# Design review: a minibinder against a cupin 2 domain protein

The target was a Cupin 2 conserved barrel domain-containing protein from Actinomycetes.

Target sequence: MSGEHLTVQSRIVVSGVDADGKSTIVSDSDSVVRTAQPGFTVNELWQIDSLPAKVNSESTVGTEPVLDPPNGGLVVRIAVFPPDSEFDADAYAASLDAFHGSDSHGGAGDEQAAVWHETDTVDVVTIIEGELYAVTETGETLLKPGDTFVTRGVKHIWSNRTEKPVTLVATMVSGAR

Starting binder sequence: GEEAKEEARRLAREALEREKEVSKRLYRNPKRRRDYETLRGKLMNYLLRLFMKNGLPLTEVFAMMDEFDREVRA

Structure prediction before any mutation:
Amino acid sequence: MSGEHLTVQSRIVVSGVDADGKSTIVSDSDSVVRTAQPGFTVNELWQIDSLPAKVNSESTVGTEPVLDPPNGGLVVRIAVFPPDSEFDADAYAASLDAFHGSDSHGGAGDEQAAVWHETDTVDVVTIIEGELYAVTETGETLLKPGDTFVTRGVKHIWSNRTEKPVTLVATMVSGAR
Amino acid sequence: GEEAKEEARRLAREALEREKEVSKRLYRNPKRRRDYETLRGKLMNYLLRLFMKNGLPLTEVFAMMDEFDREVRA
Repeated sequence: MSGEHLTVQSRIVVSGVDADGKSTIVSDSDSVVRTAQPGFTVNELWQIDSLPAKVNSESTVGTEPVLDPPNGGLVVRIAVFPPDSEFDADAYAASLDAFHGSDSHGGAGDEQAAVWHETDTVDVVTIIEGELYAVTETGETLLKPGDTFVTRGVKHIWSNRTEKPVTLVATMVSGAR
Repeated sequence: GEEAKEEARRLAREALEREKEVSKRLYRNPKRRRDYETLRGKLMNYLLRLFMKNGLPLTEVFAMMDEFDREVRA
């Protein structure tokens, strides 16, 4: 069914310390920083601005999606990708024309999330549900629930060749070359 | 089928041709180099996703982009 990925929500439960110094649950909710687009749905879970982190620090996840983690830090997110068959080629082609007619540097975060590129990150990606091909310049491999793919700052793209959404968790760690 | 695959190839070539002159202007202006990289990324993504949707080899996209790069940067 088209657009099934758009409705995926991620629960996040956060621990802390109460006034008496005892361990407790300080929050239990759906993630509040969420982007649902035709090409993906992302639920931002946690961001650490620098390592080593103070164990009692708050997440620094902002109010808007940002692809790259902060320098020296990391971000954790749940991503959901629809089947490749749902790609609307005509709509995408039209968006390229609109880009030319604008004085602004327009670009949706969804295009950046799907763009074939290198990042200065180490990304640890584990499939939660569904299946996904990880495609590199010289090869590809199918990932199933429980499988982990580590991107070591290399060019790649995700391909969902099934008829249902794929859900994965990604931890993107700021890296150096 | 084969008809859908040939249409995908035609659309890819059309997009590359349509964007060539703008890409040249952006690339040649150092102040616009970031805009060039953005447009190129969108174009690459379009071709890759179009080929994936239609079961075409992605190596054709890489070859098409290599030729496009040579023309733009010449």

Nothing was measured at the bench; all structures and effects on binding are model predictions.

## 1. R32S and R49F

With R32S and R49F, computed binding went down from the starting design. Binder Arg49, on helix 2, had rested against target Phe87, while loop residue Arg32 had no stable partner. The variant could not be placed reliably, leaving any new aromatic pairing unconfirmed.

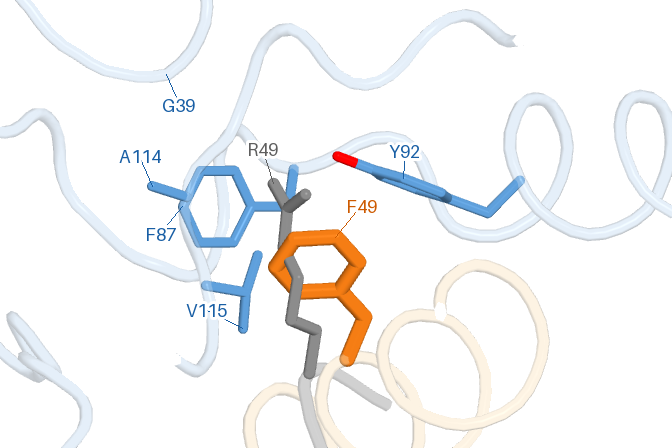
R49F near target Phe87 and Tyr92, with the old side chain gray, the new one orange and target residues blue. Only one of the repeated predictions is pictured each time, with dashes for its possible hydrogen bonds; the description keeps to bonds found in a majority of the models.

## 2. L39R and M44Y

L39R and M44Y were predicted to weaken binding. On helix 2, binder Leu39 had touched target Phe99, and binder Met44 target Trp116. No dependable pose emerged, but added charge or bulk may have suited these aromatic surfaces poorly.

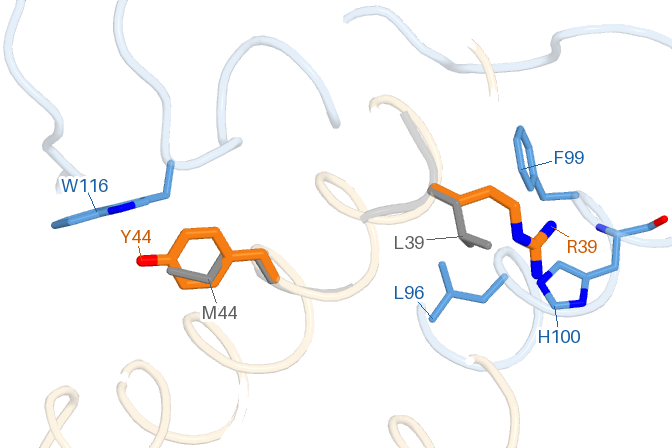
M44Y and L39R overlaid on the earlier pose, with target Phe99 and Trp116.

## 3. L39Y and K53F

Predicted affinity was much lower with L39Y and K53F. Binder Lys53, late in helix 2, had lain against target Ser85 and Phe87 and hydrogen-bonded to the latter's backbone. Phenylalanine cannot donate that bond, and tyrosine may have crowded target Phe99, though the variant's placement was uncertain.

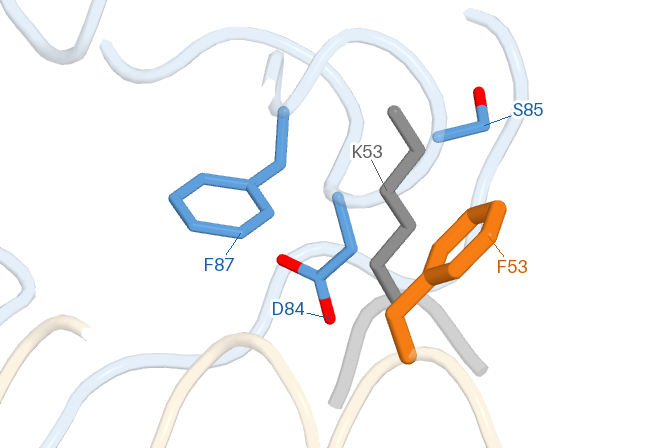
K53F beside target Asp84, Ser85 and Phe87.

## 4. N45H and F62Y

N45H with F62Y was predicted to be strongly deleterious. Binder Asn45, in the middle of helix 2, had hydrogen-bonded to target Tyr92, and binder Phe62, on helix 3, had met target Trp116. Both sites may be sensitive to shape, but there was no trustworthy pose to check.

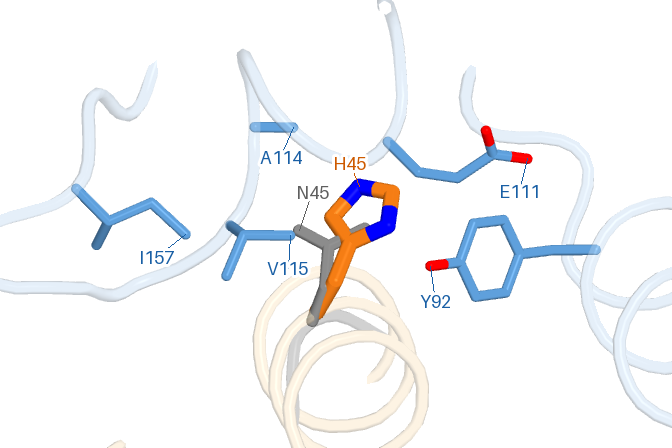
N45H overlaid on the earlier pose, with target Tyr92, Ala114 and Val115.

## 5. K42D and F62R

K42D and F62R lowered predicted affinity. Binder Lys42, on helix 2, had stretched across target Leu96 and Phe99. Aspartate would bring charge close to that nonpolar patch, and arginine removed an aromatic partner of target Trp116. Either could have mattered; the new contacts were unresolved.

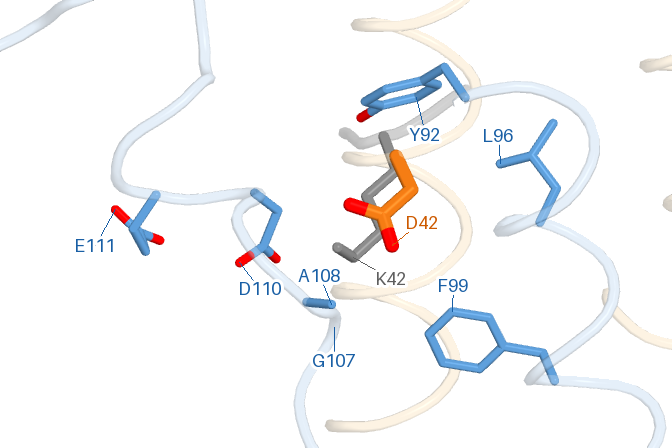
K42D among target Tyr92, Leu96 and Phe99.

## 6. K42R and K53E

Computed binding went down sharply with K42R and K53E. Arginine preserved the charge at binder position 42, whereas glutamate reversed it at 53 and could not donate a hydrogen bond to target Phe87. That made K53E a plausible cause, unproven in a double mutant without a settled pose.

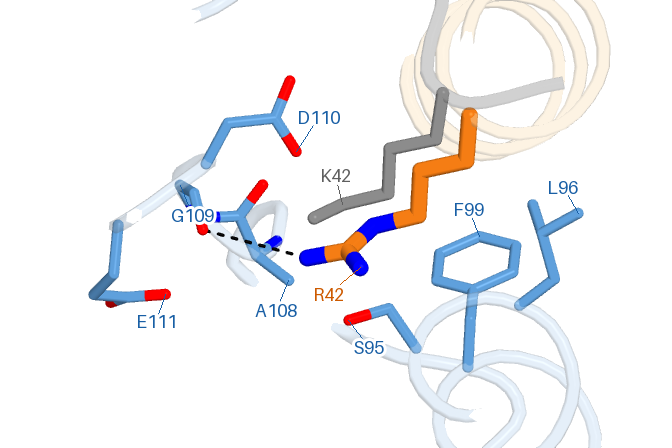
K42R near target Leu96, Phe99 and Asp110.

## 7. N45D and R49D

N45D and R49D were predicted to weaken binding greatly. The original binder residues had contacted target Tyr92, Ala114, Val115 and Phe87. Two carboxylates a helical turn apart may have been repelled by this acidic target, although the model found no convincing arrangement.

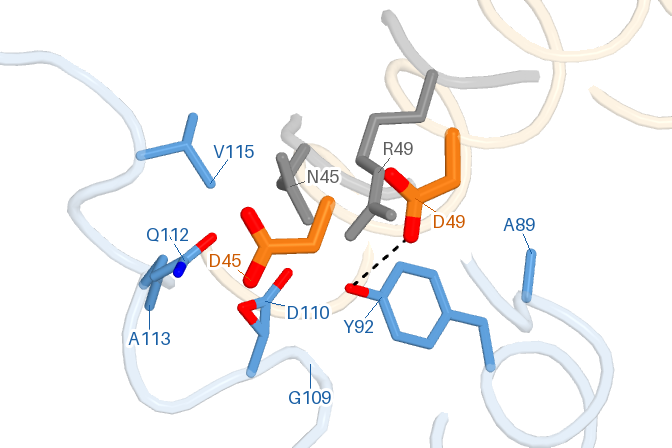
N45D and R49D with target Tyr92, Asp110 and Val115.

## 8. R18F and D35L

R18F and D35L gave far lower predicted affinity. Binder Arg18, on helix 1, had formed a salt bridge with target Asp97, and binder Asp35, on helix 2, a hydrogen bond with target His105. The new pose was doubtful, but neither nonpolar replacement could supply those interactions.

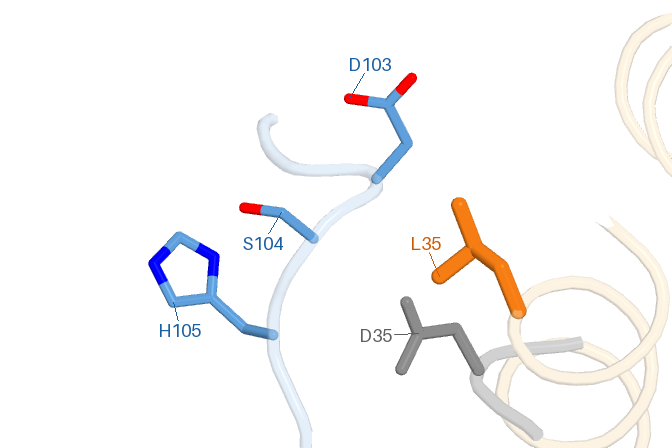
D35L beside target Asp103, Ser104 and His105.

## 9. Y46V and L48M

Y46V with L48M was predicted to be highly deleterious, so the starting design remained the running best. On helix 2, binder Tyr46 had nestled among target Phe87, Ala89, Tyr92, Ala93 and Leu96, and binder Leu48 against target Trp116 and Ile157. Valine probably could not fill the ring's space, though the variant had no reliable placement and methionine may have contributed.

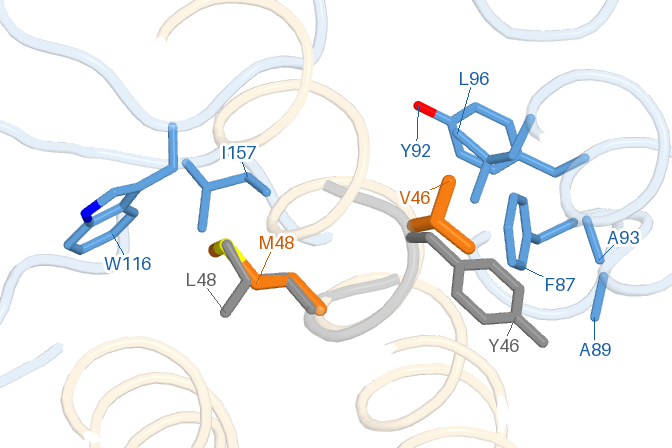
Y46V and L48M overlaid on the earlier pose, with target Phe87, Tyr92, Trp116 and Ile157.

## 10. T38R and K42W

Computed binding went up with T38R and K42W, and this variant became the running best. On helix 2, binder Thr38 had touched target Phe99; arginine instead reached the backbone of target His105. Binder Trp42 kept the backbone hydrogen bond to target Tyr92 and the contact with Leu96, exchanging target Phe99 for Ser95 and Ala108. Binder Tyr46 lost touch with target Ala89. Arginine's reach or tryptophan's broad surface could have explained the gain.

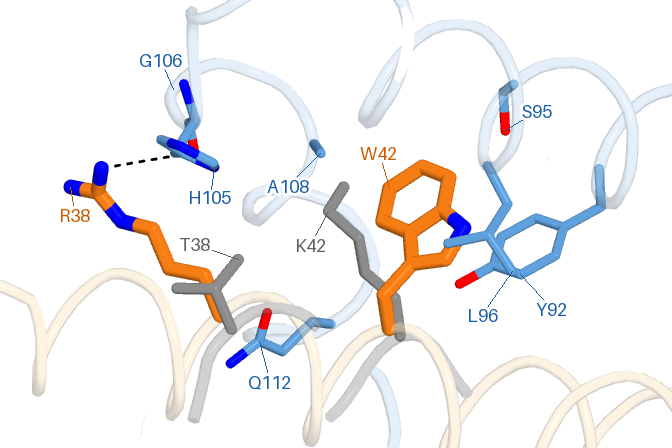
K42W and T38R with target Tyr92, Leu96, His105 and Ala108.

## 11. G41I and F62H

G41I and F62H sent computed binding far below the new running best. Binder Gly41, on helix 2, had only grazed target Gln112, while binder Phe62 had leaned on target Trp116 and Glu137. Isoleucine may have lacked room, or histidine may have been too polar; the pose was too uncertain to tell.

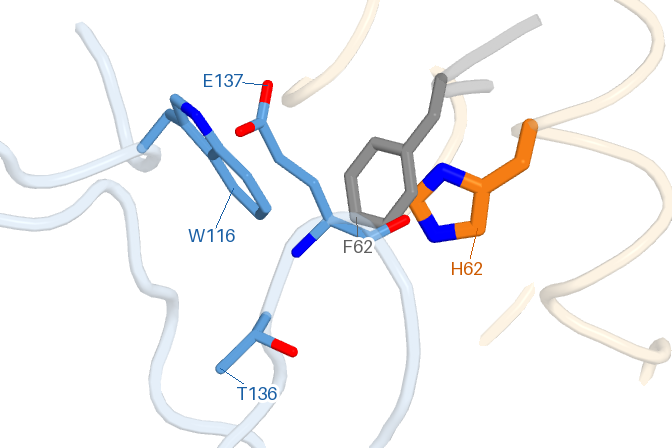
F62H near target Trp116, Thr136 and Glu137.

## 12. N45H and K53I

Predicted affinity was much lower with N45H and K53I. Binder His45 still touched target Tyr92, and binder Ile53 target Phe87, but both hydrogen bonds disappeared, as did contacts with target Val115 and Ser85. Elsewhere, binder Trp42 lost its backbone bond to target Tyr92, and binder Phe62 left target Trp116. New packing, including binder Trp42 against target Gln112 and Ala113, apparently did not compensate.

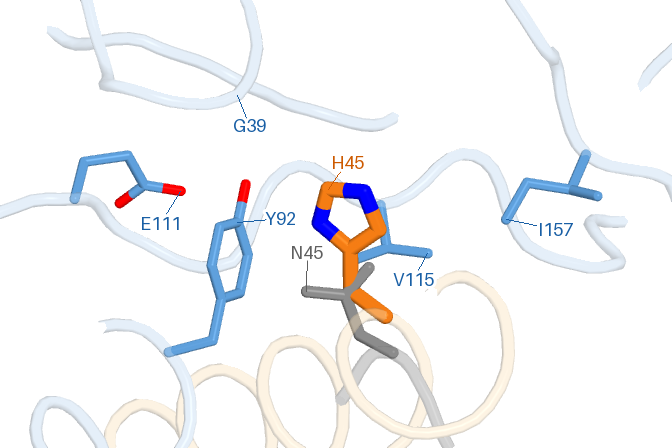
N45H among target Tyr92, Val115 and Ile157.

## 13. E19Q and V22K

E19Q and V22K were predicted to strengthen binding, and both were carried forward. These helix 1 positions had contacted target His100. Now binder Gln19 touched target Leu96 and hydrogen-bonded to target Asp97, while binder Lys22 bonded to the backbones of target Leu96, Asp97 and Phe99. Binder Arg32, Asp35 and Arg38 also gained contacts with target His100, Gly101 and Phe99, respectively.

Removing a negative charge near target Asp97 may have helped, as may offering lysine to the carbonyls at a helix end. The two effects were not separated.

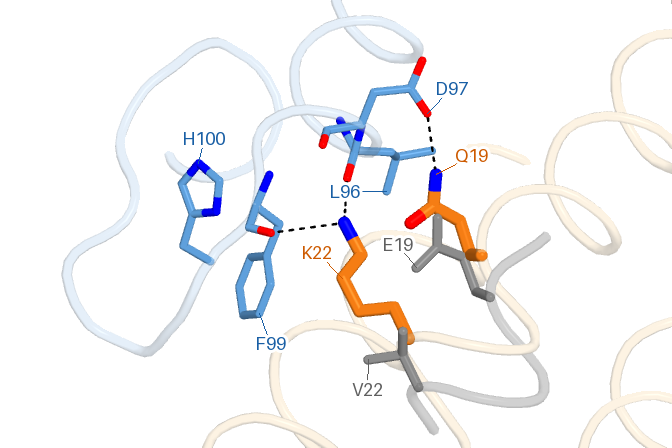
V22K and E19Q with target Leu96, Asp97, Phe99 and His100.

## 14. W42A and P57S

W42A with P57S was predicted to be roughly neutral, leaving the running best unchanged. Binder Trp42 had by then contacted target Leu96, Phe99, Ser104, Gly109 and Ala113. Alanine traded these for target Ala108 and retained the backbone bond to target Tyr92, while binder Arg38 gained a bond to the backbone of target Gly109. Binder loop position 57 had no lasting contact before or after. The large ring therefore seemed dispensable.

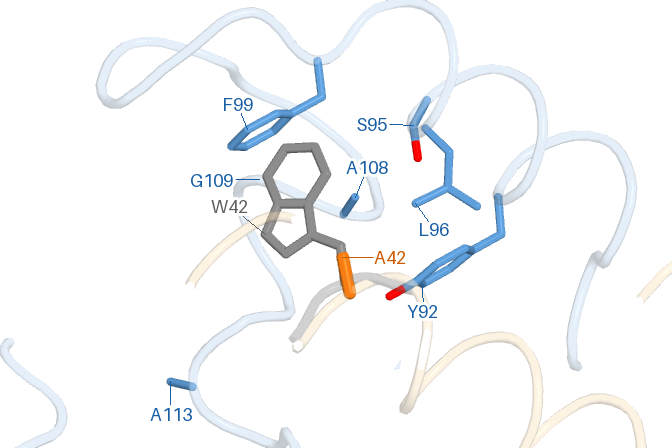
W42A near target Tyr92, Leu96, Ala108 and Gly109.

## 15. Q19R and K53V

Computed binding dropped steeply with Q19R and K53V. Binder Arg19 stayed against target Leu96 and formed a salt bridge with target Asp97. Binder Val53 touched target Asp84 and Phe87 but lacked lysine's hydrogen bond. Binder Lys22 and Arg32 also lost their bonds to the backbones of target Leu96 and His100. These losses may have outweighed the salt bridge and other new contacts, such as binder Arg49 bonding to target Ala114.

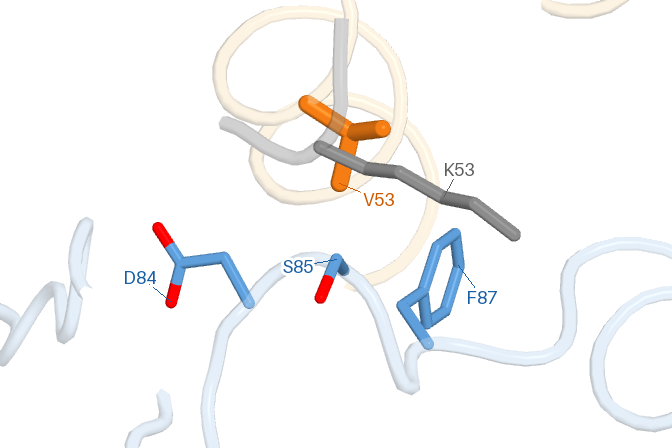
K53V beside target Asp84, Ser85 and Phe87.

## 16. W42A and M52L

W42A with M52L was predicted to be beneficial and became the running best. Binder Ala42 repeated its contacts from variant 14, and binder Arg38 again reached target Gly109. Binder Leu52, on helix 2, met target Ile157 and Ser159 just as methionine had, so its contacts alone did not explain the gain. Comparison with variant 14 pointed toward M52L, perhaps through leucine's lower flexibility, provided P57S had been harmless there.

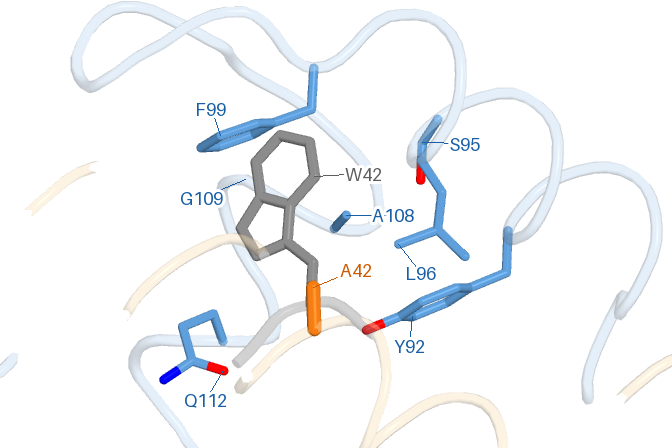
W42A with target Tyr92, Phe99, Ala108 and Gly109.

## Final design and what the target wants

Variant 16 was the overall best, with predicted affinity far higher than at the start. Its net mutations were E19Q, V22K, T38R, K42A and M52L.

Final binder sequence: GEEAKEEARRLAREALERQKEKSKRLYRNPKRRRDYERLRGALMNYLLRLFLKNGLPLTEVFAMMDEFDREVRA

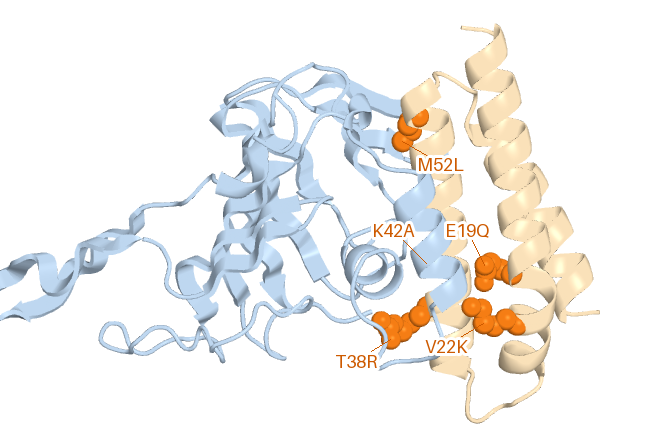
The final complex, with the target pale blue, the binder pale orange and side chains that differ from the start as orange spheres.

The predictions favored a hydrophobic face centered on binder helix 2. Binder Tyr46 lay among target Phe87, Tyr92 and Leu96, and binder Leu39 against target Phe99. Binder Met44, Leu48 and Phe62 covered target Trp116, with binder Leu52 beside target Ile157. Alanine sufficed at binder position 42.

Around that face, they favored hydrogen-bond donors: binder Lys22, Arg38 and Lys53 for the target backbone, binder Asn45 for target Tyr92, and binder Arg18 and Gln19 for target Asp97.

They disfavored every variant that replaced binder Lys53, Asn45, Leu39 or Phe62, added acidic residues to helix 2, shrank Tyr46, or made Arg18 and Asp35 nonpolar. Because all mutations came in pairs, these cautions remain inferences, best supported at Lys53, where each replacement accompanied a large loss of predicted affinity.